# Fitting a minibinder to the Moraxella ribonuclease P protein

The surface that this binder covers on the ribonuclease P protein component from Moraxella includes an exposed strand edge, a helix bearing aromatic side chains, and a border of lysines and arginines. The binder, a 63-residue miniprotein, lays a short strand and its flanking loops along that edge and rests its second helix against the aromatic side chains.

Target sequence: MTSPQSTPPFCFTKAQRLLSPNDFKRVFDNPVKKIHSEHLLLFVQTGMPEQTHARLGLAITKKKVKLAVMRNRLKRLTREQFRHTAPMLGVVDVVLIVKKNYTKETDLHGELTHIFEKLSTLFPVDNSQ

Starting binder sequence: DDDDELPFDFDFEPESPKQAAGHQYVMYRYMYKKAKKKGGKAAKKLMKRLLRLMRKAKKIMAQ

Backbone model:
Amino acid sequence: MTSPQSTPPFCFTKAQRLLSPNDFKRVFDNPVKKIHSEHLLLFVQTGMPEQTHARLGLAITKKKVKLAVMRNRLKRLTREQFRHTAPMLGVVDVVLIVKKNYTKETDLHGELTHIFEKLSTLFPVDNSQ
Amino acid sequence: DDDDELPFDFDFEPESPKQAAGHQYVMYRYMYKKAKKKGGKAAKKLMKRLLRLMRKAKKIMAQ
């Protein structure tokens, strides 16, 4: 496990990313919650016992979202929203997928805001002290 | 033709071809379970394709 980052994120740290195939599998197999929007779906699982921070993964099917620029836009918006939500968020692992193809006109920012606000409401940071 | 392989785009660069195959395997498995729950002729055809893709990925994972 790497040391905690001493500076706030300029980008995602390795500790904030859901990276391994087994981590993705664990989130998909028995999620504790699924949070929907029109085009997006967030799978939520509790974090690992030793985990200290929430982690984010994305898996975007190229079949539904064929243009790389459209996939990259979703990645950027999701990372931004996760970064803003993380200080208020409990220790969870989450994976975002696309349910339905979206367009340039789709309000992805609004959908992500809704999803992540609901996430932090349901799984708030633990104020033990 | 990327559609024939049903590929997924992730928010990271895999450390190896073996790890990349692992991620694809997990996503194919997710799609397989979803198709099995839905049922029907189209779902059965997709499930057969997904099984072939899962086997291909698993071979790479095992190297």
């Amino acid at each position: 496990m790497t040391s905690p980052q001493s500076t706030p994120p300029f980008c995602f740290t390795k500790a904030q990313r859901l990276l391994s195939p087994n981590d993705f599998k664990r989130v998909f197999d028995n999620p504790v919650k699924k949070i929907h929007s029109e085009h997006l779906l967030l799978f939520v699982q509790t974090g690992m016992p030793e985990q200290t921070h929430a982690r984010l993964g994305l898996a975007i099917t190229k079949k539904k979202v064929k243009l790389a620029v459209m996939r990259n836009r979703l990645k950027r918006l999701t990372r931004e929203q996760f970064r803003h939500t993380a200080p208020m968020l409990g220790v969870v692992d989450v994976v975002l997928i696309v349910k339905k193809n979206y367009t340039k006109e789709t309000d992805l920012h609004g959908e992500l805001t809704h999803i992540f606000e609901k996430l932090s409401t349901l799984f708030p940071v633990d104020n033990s002290q | 033709d990327d559609d024939d392989e049903l590929p997924f785009d992730f928010d990271f660069e895999p450390e190896s071809p073996k790890q990349a195959a692992g991620h694809q395997y997990v996503m194919y498995r997710y799609m397989y379970k979803k198709a099995k729950k839905k049922g029907g002729k189209a779902a059965k055809k997709l499930m057969k394709r997904l099984l072939r893709l899962m086997r291909k990925a698993k071979k790479i994972m095992a190297q």

All structures here are computed, so every effect on binding is a prediction rather than a measurement. Each step makes one mutation in the working design, meaning the best design so far.

## The second helix and the binder strand

What does H23A do in the binder's second helix? Predicted affinity falls. His23 hydrogen bonds to the backbone of target Leu19 and lies against Ser20, Pro21 and Phe24, whereas alanine only grazes Pro21. Binder Gln19 takes over the hydrogen bond, but binder Phe12 loses contact with target Leu19. The lost packing is the likely cost, and the starting sequence remains the working design.

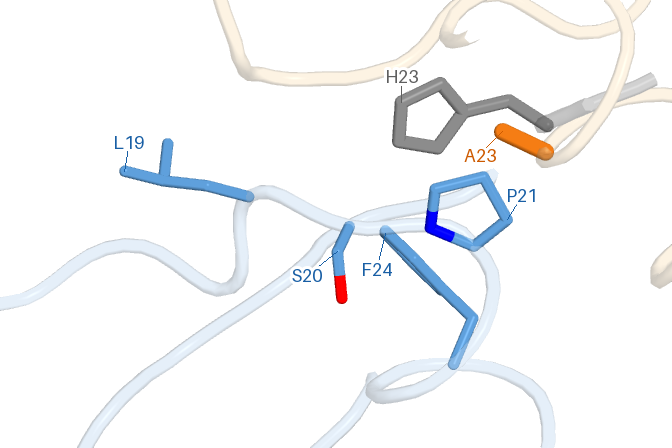
H23A, with the old side chain in gray, the new one in orange, and target Leu19, Ser20, Pro21 and Phe24 in blue. Throughout, dashed lines are the polar contacts of just the one model drawn; a bond that most other predictions lack is treated as absent in the text.

How does P7E fare in the loop leading into the binder strand? The modelled interface improves. Glutamate keeps proline's backbone hydrogen bond and packing with target Lys62 and adds a salt bridge to it. Binder Glu5 gains a backbone hydrogen bond and packing with target Lys63, and binder Phe8 reaches target Ile60, although binder Asp9 leaves Lys62. Either the charge or a less constrained backbone could be responsible. P7E is carried forward.

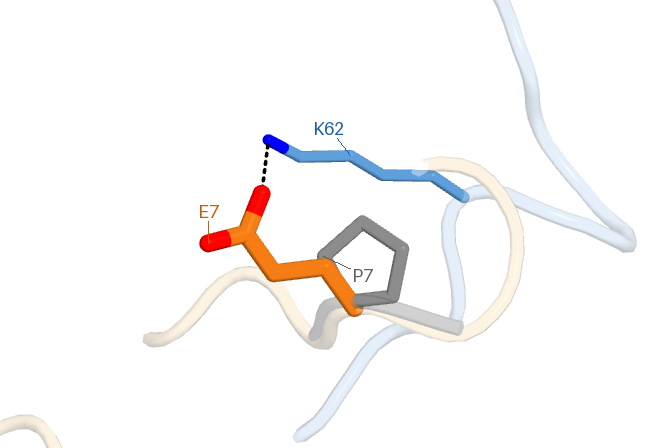
P7E beside target Lys62.

What follows from F8Q, within the strand? The mutation is predicted to be damaging. The phenylalanine ring covers target Ala59, Ile60 and Thr61, while glutamine confines itself to Thr61, hydrogen bonding to its side chain and backbone. Those bonds, for which water competes, apparently do not repay the lost nonpolar contact. The binder keeps Phe8.

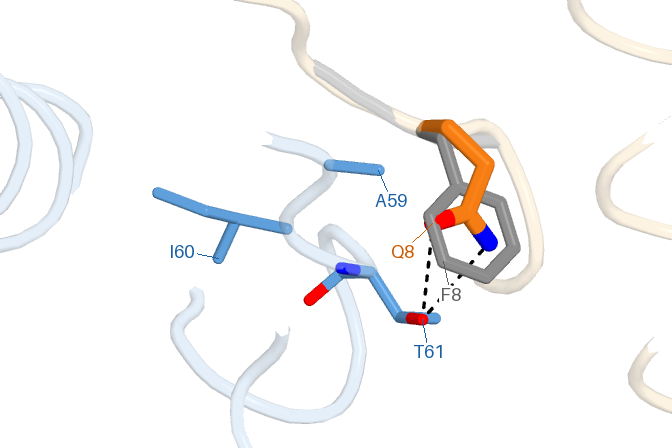
F8Q with target Ala59, Ile60 and Thr61.

Does removing a hydroxyl from the second helix with Y30F matter? Predicted affinity is about the same. Either ring sits against target Phe28, Phe43 and Ile97, which suggests that the hydroxyl adds little on this hydrophobic patch. The working design retains Tyr30.

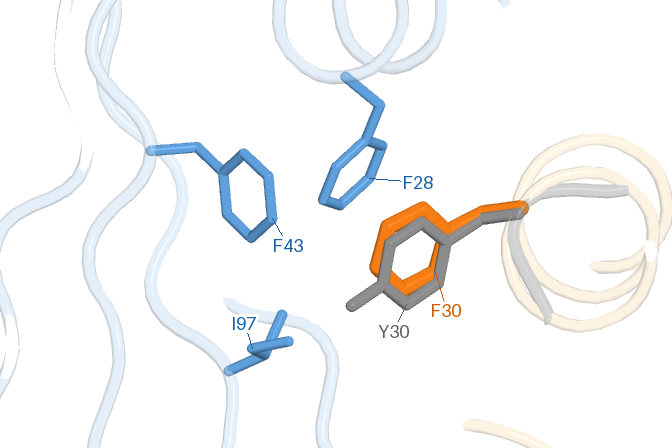
Y30F with target Phe28, Phe43 and Ile97.

What happens when H23F exchanges one ring for another? The exchange is predicted to be tolerated, with no real gain. Phenylalanine cannot make histidine's hydrogen bond to the backbone of target Leu19, but it preserves the packing against Leu19, Ser20, Pro21 and Phe24. Filling this space thus seems able to make up for the missing bond. His23 stays in the binder.

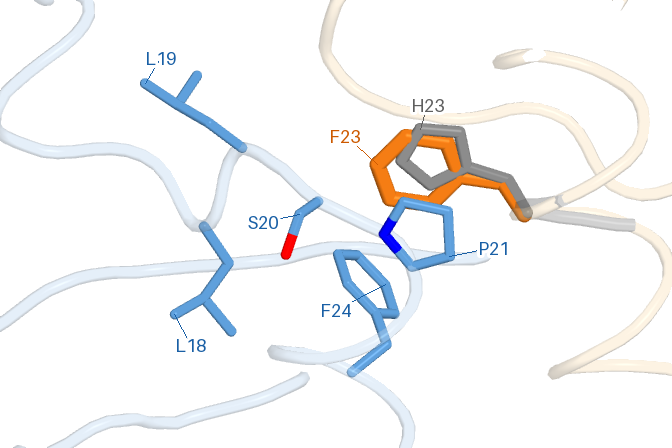
H23F among target Leu18, Leu19, Ser20, Pro21 and Phe24.

How does the second helix respond to R29S? The modelled interface neither improves nor deteriorates appreciably. Binder Arg29 forms a salt bridge with target Asp29 but also lies near the positive charge of target Lys25. Serine makes no lasting contact, so an attraction and a repulsion disappear together and may roughly cancel. The mutation is not adopted.

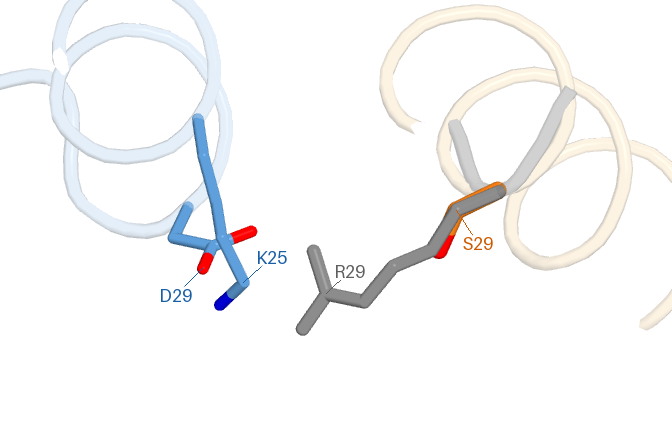
R29S near target Lys25 and Asp29.

What is the effect of F10A in the strand? The result is inferior by the score. Binder Phe10 rests on target Phe24 and Ala59, and its backbone hydrogen bonds to Lys75. Alanine only brushes target Leu58, Ala59 and Lys75. Binder Phe8 also loses target Ile60, and binder Phe12 loses target Leu19, so the ring probably helps seat its neighbours as well. Phe10 is retained.

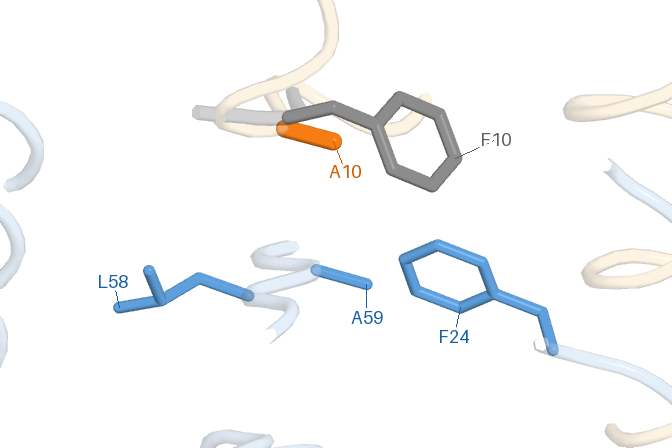
F10A with target Phe24, Leu58 and Ala59.

## Around the basic helix and the strand edge

Does lengthening an acidic side chain in the strand, with D9E, make a difference? Predicted affinity rises. Like aspartate, glutamate pairs its backbone with target Ile60 and forms salt bridges with Arg71 and Lys75. With its extra methylene it lies against Lys75 as well as Arg71. That added contact may help in this setting, though it is a small difference on which to rest an explanation. D9E joins P7E in the working design.

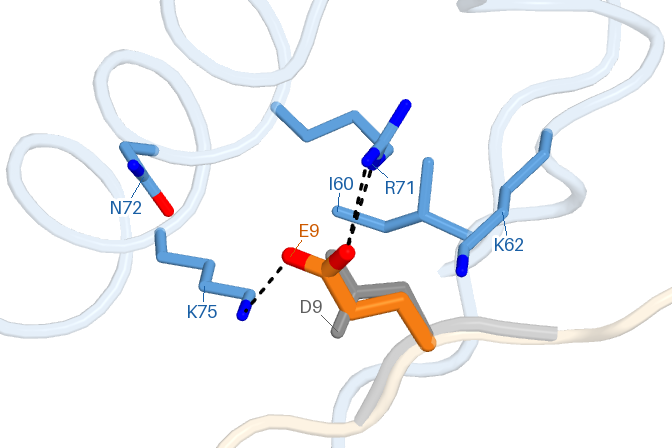
D9E with target Ile60, Lys62, Arg71, Asn72 and Lys75.

What comes of placing an acid in the second helix with H23D? The modelled interface deteriorates sharply. Aspartate keeps contact with target Pro21 but gives up Ser20, Phe24 and the hydrogen bond to the Leu19 backbone. New contacts from binder Leu6 to target Lys63, and from binder Asp11 to target Gly57 and Leu58, do not compensate. A plausible reason is the cost of stripping water from a carboxylate beside a largely nonpolar surface. The mutation is discarded.

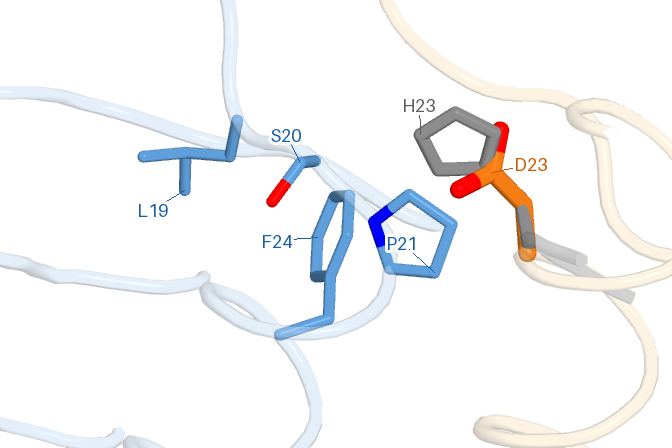
H23D with target Leu19, Ser20, Pro21 and Phe24.

How does D11L, in the loop just after the strand, turn out? It is predicted to be advantageous. Aspartate touches target Leu58 and Arg79 and forms a salt bridge with the latter. Leucine gives up that bridge, but nestles among Leu56, Leu58, Lys75 and Arg79 and makes a backbone hydrogen bond with Leu58. Lysine and arginine have long hydrocarbon stems, so this site may suit a nonpolar group better than its charge suggests.

The surroundings shift too. Binder Glu5 gains a backbone hydrogen bond with target Lys62, binder Phe12 trades target Phe24 for Arg17 and the target's own Phe12, and binder His23 leaves target Ser20. The working design becomes P7E+D9E+D11L.

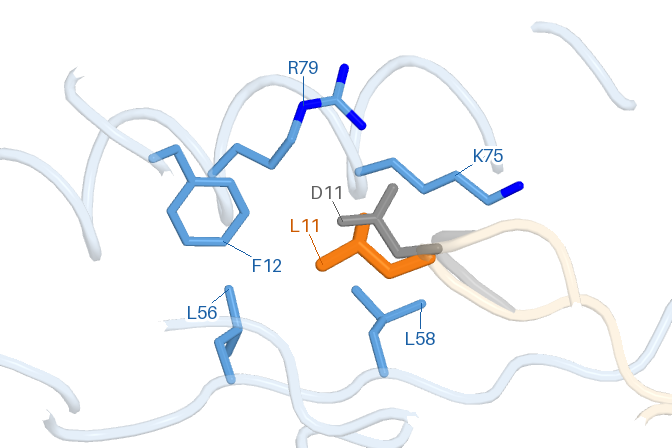
D11L among target Phe12, Leu56, Leu58, Lys75 and Arg79.

What does E5D change in the binder's first helix? Predicted affinity holds roughly steady. Aspartate keeps the backbone hydrogen bond and packing with target Lys63, while the backbone bond to Lys62 gives way to one with Thr61. Binder Glu7 also settles against target Lys62. Because these hydrogen bonds use the binder's main chain, side-chain length may matter little. Glu5 remains.

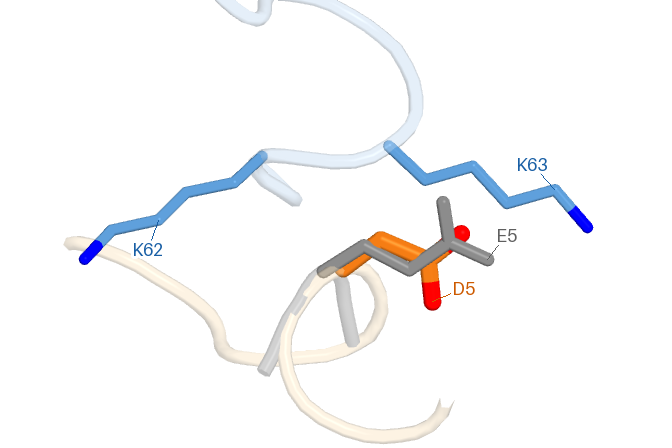
E5D beside target Lys62 and Lys63.

## The target's aromatic face

How does Y30F behave now that the binder carries Glu9 and Leu11? It is again about level by the score. Phenylalanine reproduces tyrosine's contacts with target Phe28, Phe43 and Ile97, consistent with the ring doing the work here. The working design is unchanged.

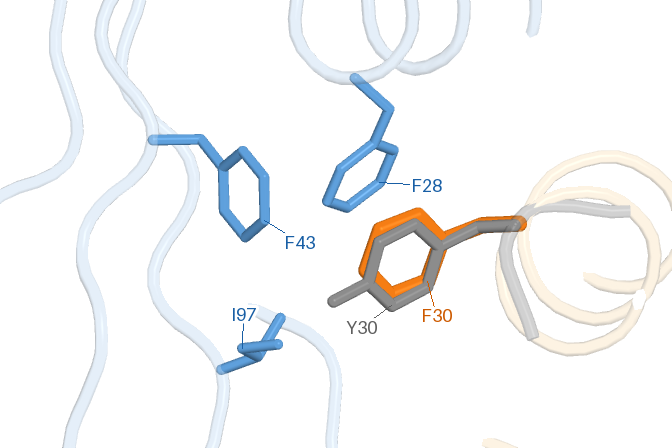
Y30F against target Phe28, Phe43 and Ile97.

And what of a larger ring at that position, Y30W? It is predicted to be tolerated, without clear benefit. Tryptophan meets the same target residues as tyrosine, Phe28, Phe43 and Ile97, and binder His23 regains contact with target Ser20. The patch seems to have room for the extra bulk but offers it no new partner. Tyr30 is kept.

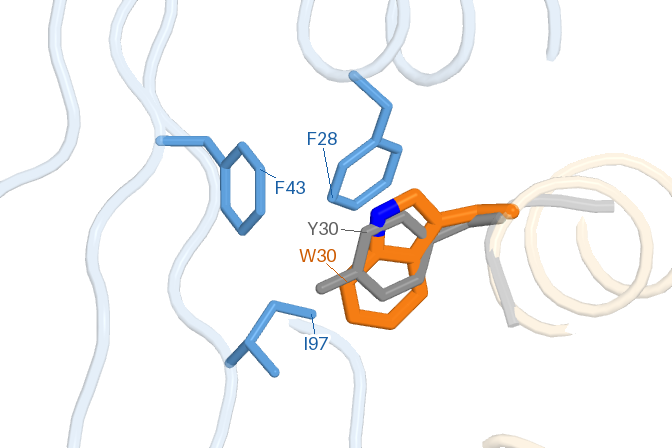
Y30W with target Phe28, Phe43 and Ile97.

What does adding a methyl group to the second helix with G22A do? Predicted affinity hardly moves. Glycine only skims target Pro21, and alanine makes fuller contact with it. Alanine also generally favors a helix more than glycine does, but neither feature yields a clear gain, perhaps because binder Gln19, His23 and Val26 already surround that proline. The binder keeps Gly22.

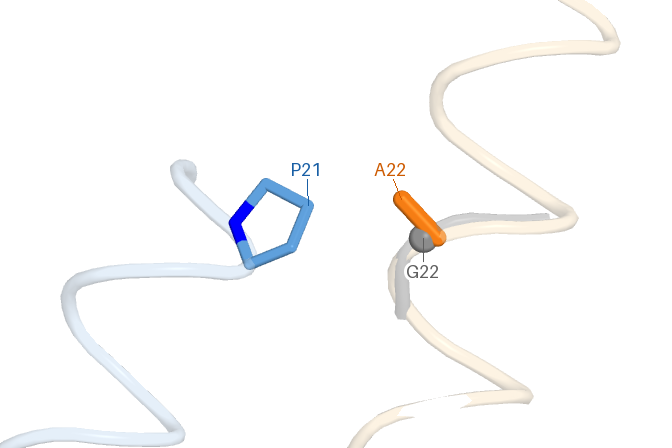
G22A next to target Pro21.

## The charged border and the helix contact

How does the strand take E9W? Predicted affinity falls. Tryptophan preserves the backbone pairing with target Ile60 and leans on Thr61, Lys62 and Arg71, but it loses the packing with Lys75 and the salt bridges to Arg71 and Lys75. Binder Glu5 also loses its backbone bond to target Lys62. This basic site appears to prefer a complementary charge to a broad ring, and Glu9 stays.

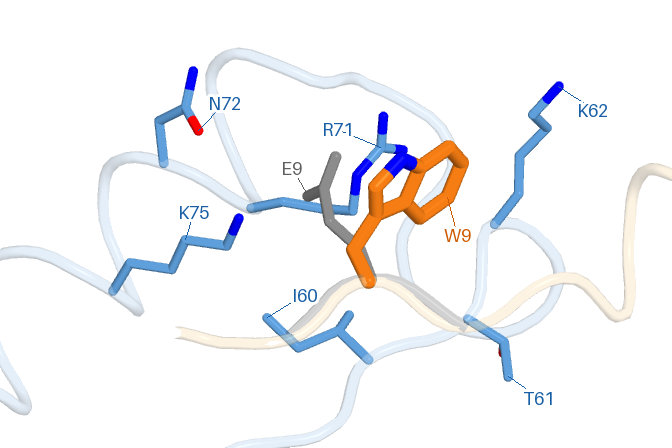
E9W with target Ile60, Thr61, Lys62, Arg71, Asn72 and Lys75.

What does H23A do in the present working design? This time it is predicted to be tolerated, with little change either way. Alanine loses the hydrogen bond to target Leu19 and the contact with Pro21, yet still touches Phe24. Binder Gln19 now lies against target Leu19, and binder Arg49, in the third helix, is no longer close to the like charge of target Lys63. These adjustments may offset the missing ring, whose removal is costly in the starting sequence. His23 is retained.

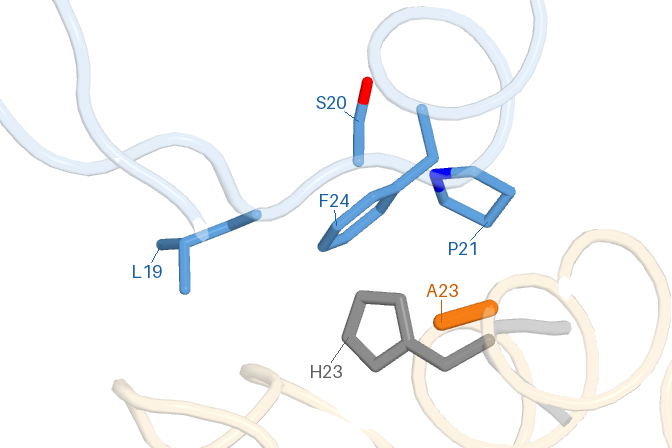
H23A near target Leu19, Ser20, Pro21 and Phe24.

What happens if E9D returns the strand to its original acid? The two versions are about equal by the score. Aspartate keeps the backbone bond to target Ile60 and the salt bridges to Arg71 and Lys75. It loses the packing against Lys75, while binder Glu7 gains contact with target Lys62. The contacts do not clearly explain why length matters in the earlier step and not here. The working design keeps Glu9.

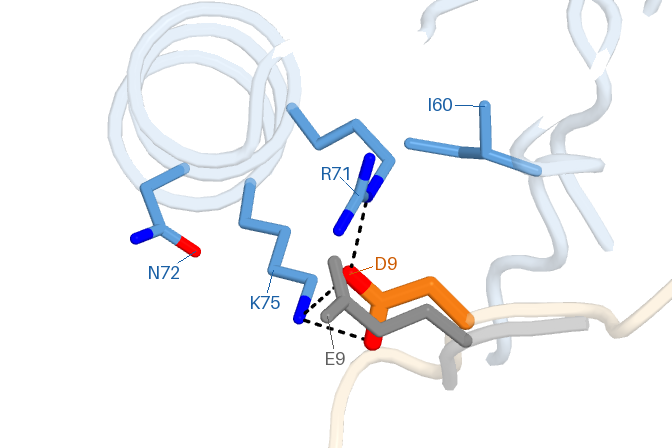
E9D with target Ile60, Arg71, Asn72 and Lys75.

Does removing a charge from the loop before the strand, with E7Q, have an effect? Predicted affinity is essentially unchanged. In this working design Glu7 has only glancing contact with target Ile60, Thr61 and Lys62, and the same holds for glutamine. Target Lys75 loses its packing with binder Glu9 and its hydrogen bond to the backbone of binder Phe10, at no evident cost. The earlier benefit of P7E may therefore owe more to removing proline than to adding charge. Glu7 remains.

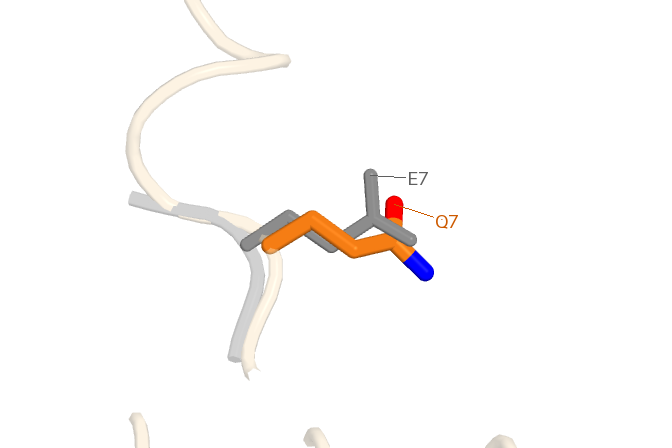
Close-up of E7Q in the binder.

## What this surface wants from a binder

The best design overall is P7E+D9E+D11L. It is far superior to the starting design by the score, and its interface is predicted with confidence.

Final binder sequence: DDDDELEFEFLFEPESPKQAAGHQYVMYRYMYKKAKKKGGKAAKKLMKRLLRLMRKAKKIMAQ

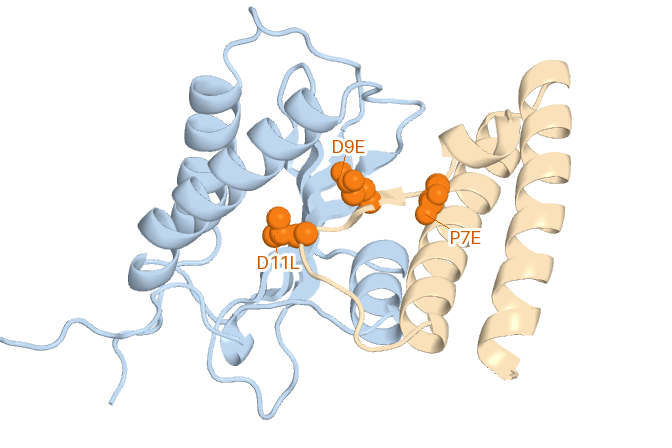
The whole final complex, with the target in pale blue, the binder in pale orange and the side chains changed by P7E+D9E+D11L as orange spheres.

The predictions favor a binder whose backbone pairs with the target at Leu58, Ile60, Lys62 and Lys63, with side chains matched to each site along the way. Binder positions 8 and 10 do best, among the residues tried, with phenylalanine, covering target Ala59 to Thr61 and reaching Phe24. Position 9 calls for an acid facing target Arg71 and Lys75, with glutamate ahead of aspartate in one setting and level in another. Position 11 favors leucine over aspartate beside target Leu56 and Leu58, even at the price of a salt bridge. At position 7 glutamate is preferred to proline, and glutamine serves about as well in the final design.

On the second helix, the predictions support histidine or phenylalanine at position 23, against target Pro21 and Phe24, while tolerance of alanine depends on the rest of the binder. Position 30 accepts tyrosine, phenylalanine or tryptophan over target Phe28, Phe43 and Ile97. The mutations tried at binder positions 5, 22 and 29 make little predicted difference.

The models argue against glutamine at binder position 8, alanine at position 10, tryptophan in place of the acid at position 9 and, most strongly, aspartate at position 23.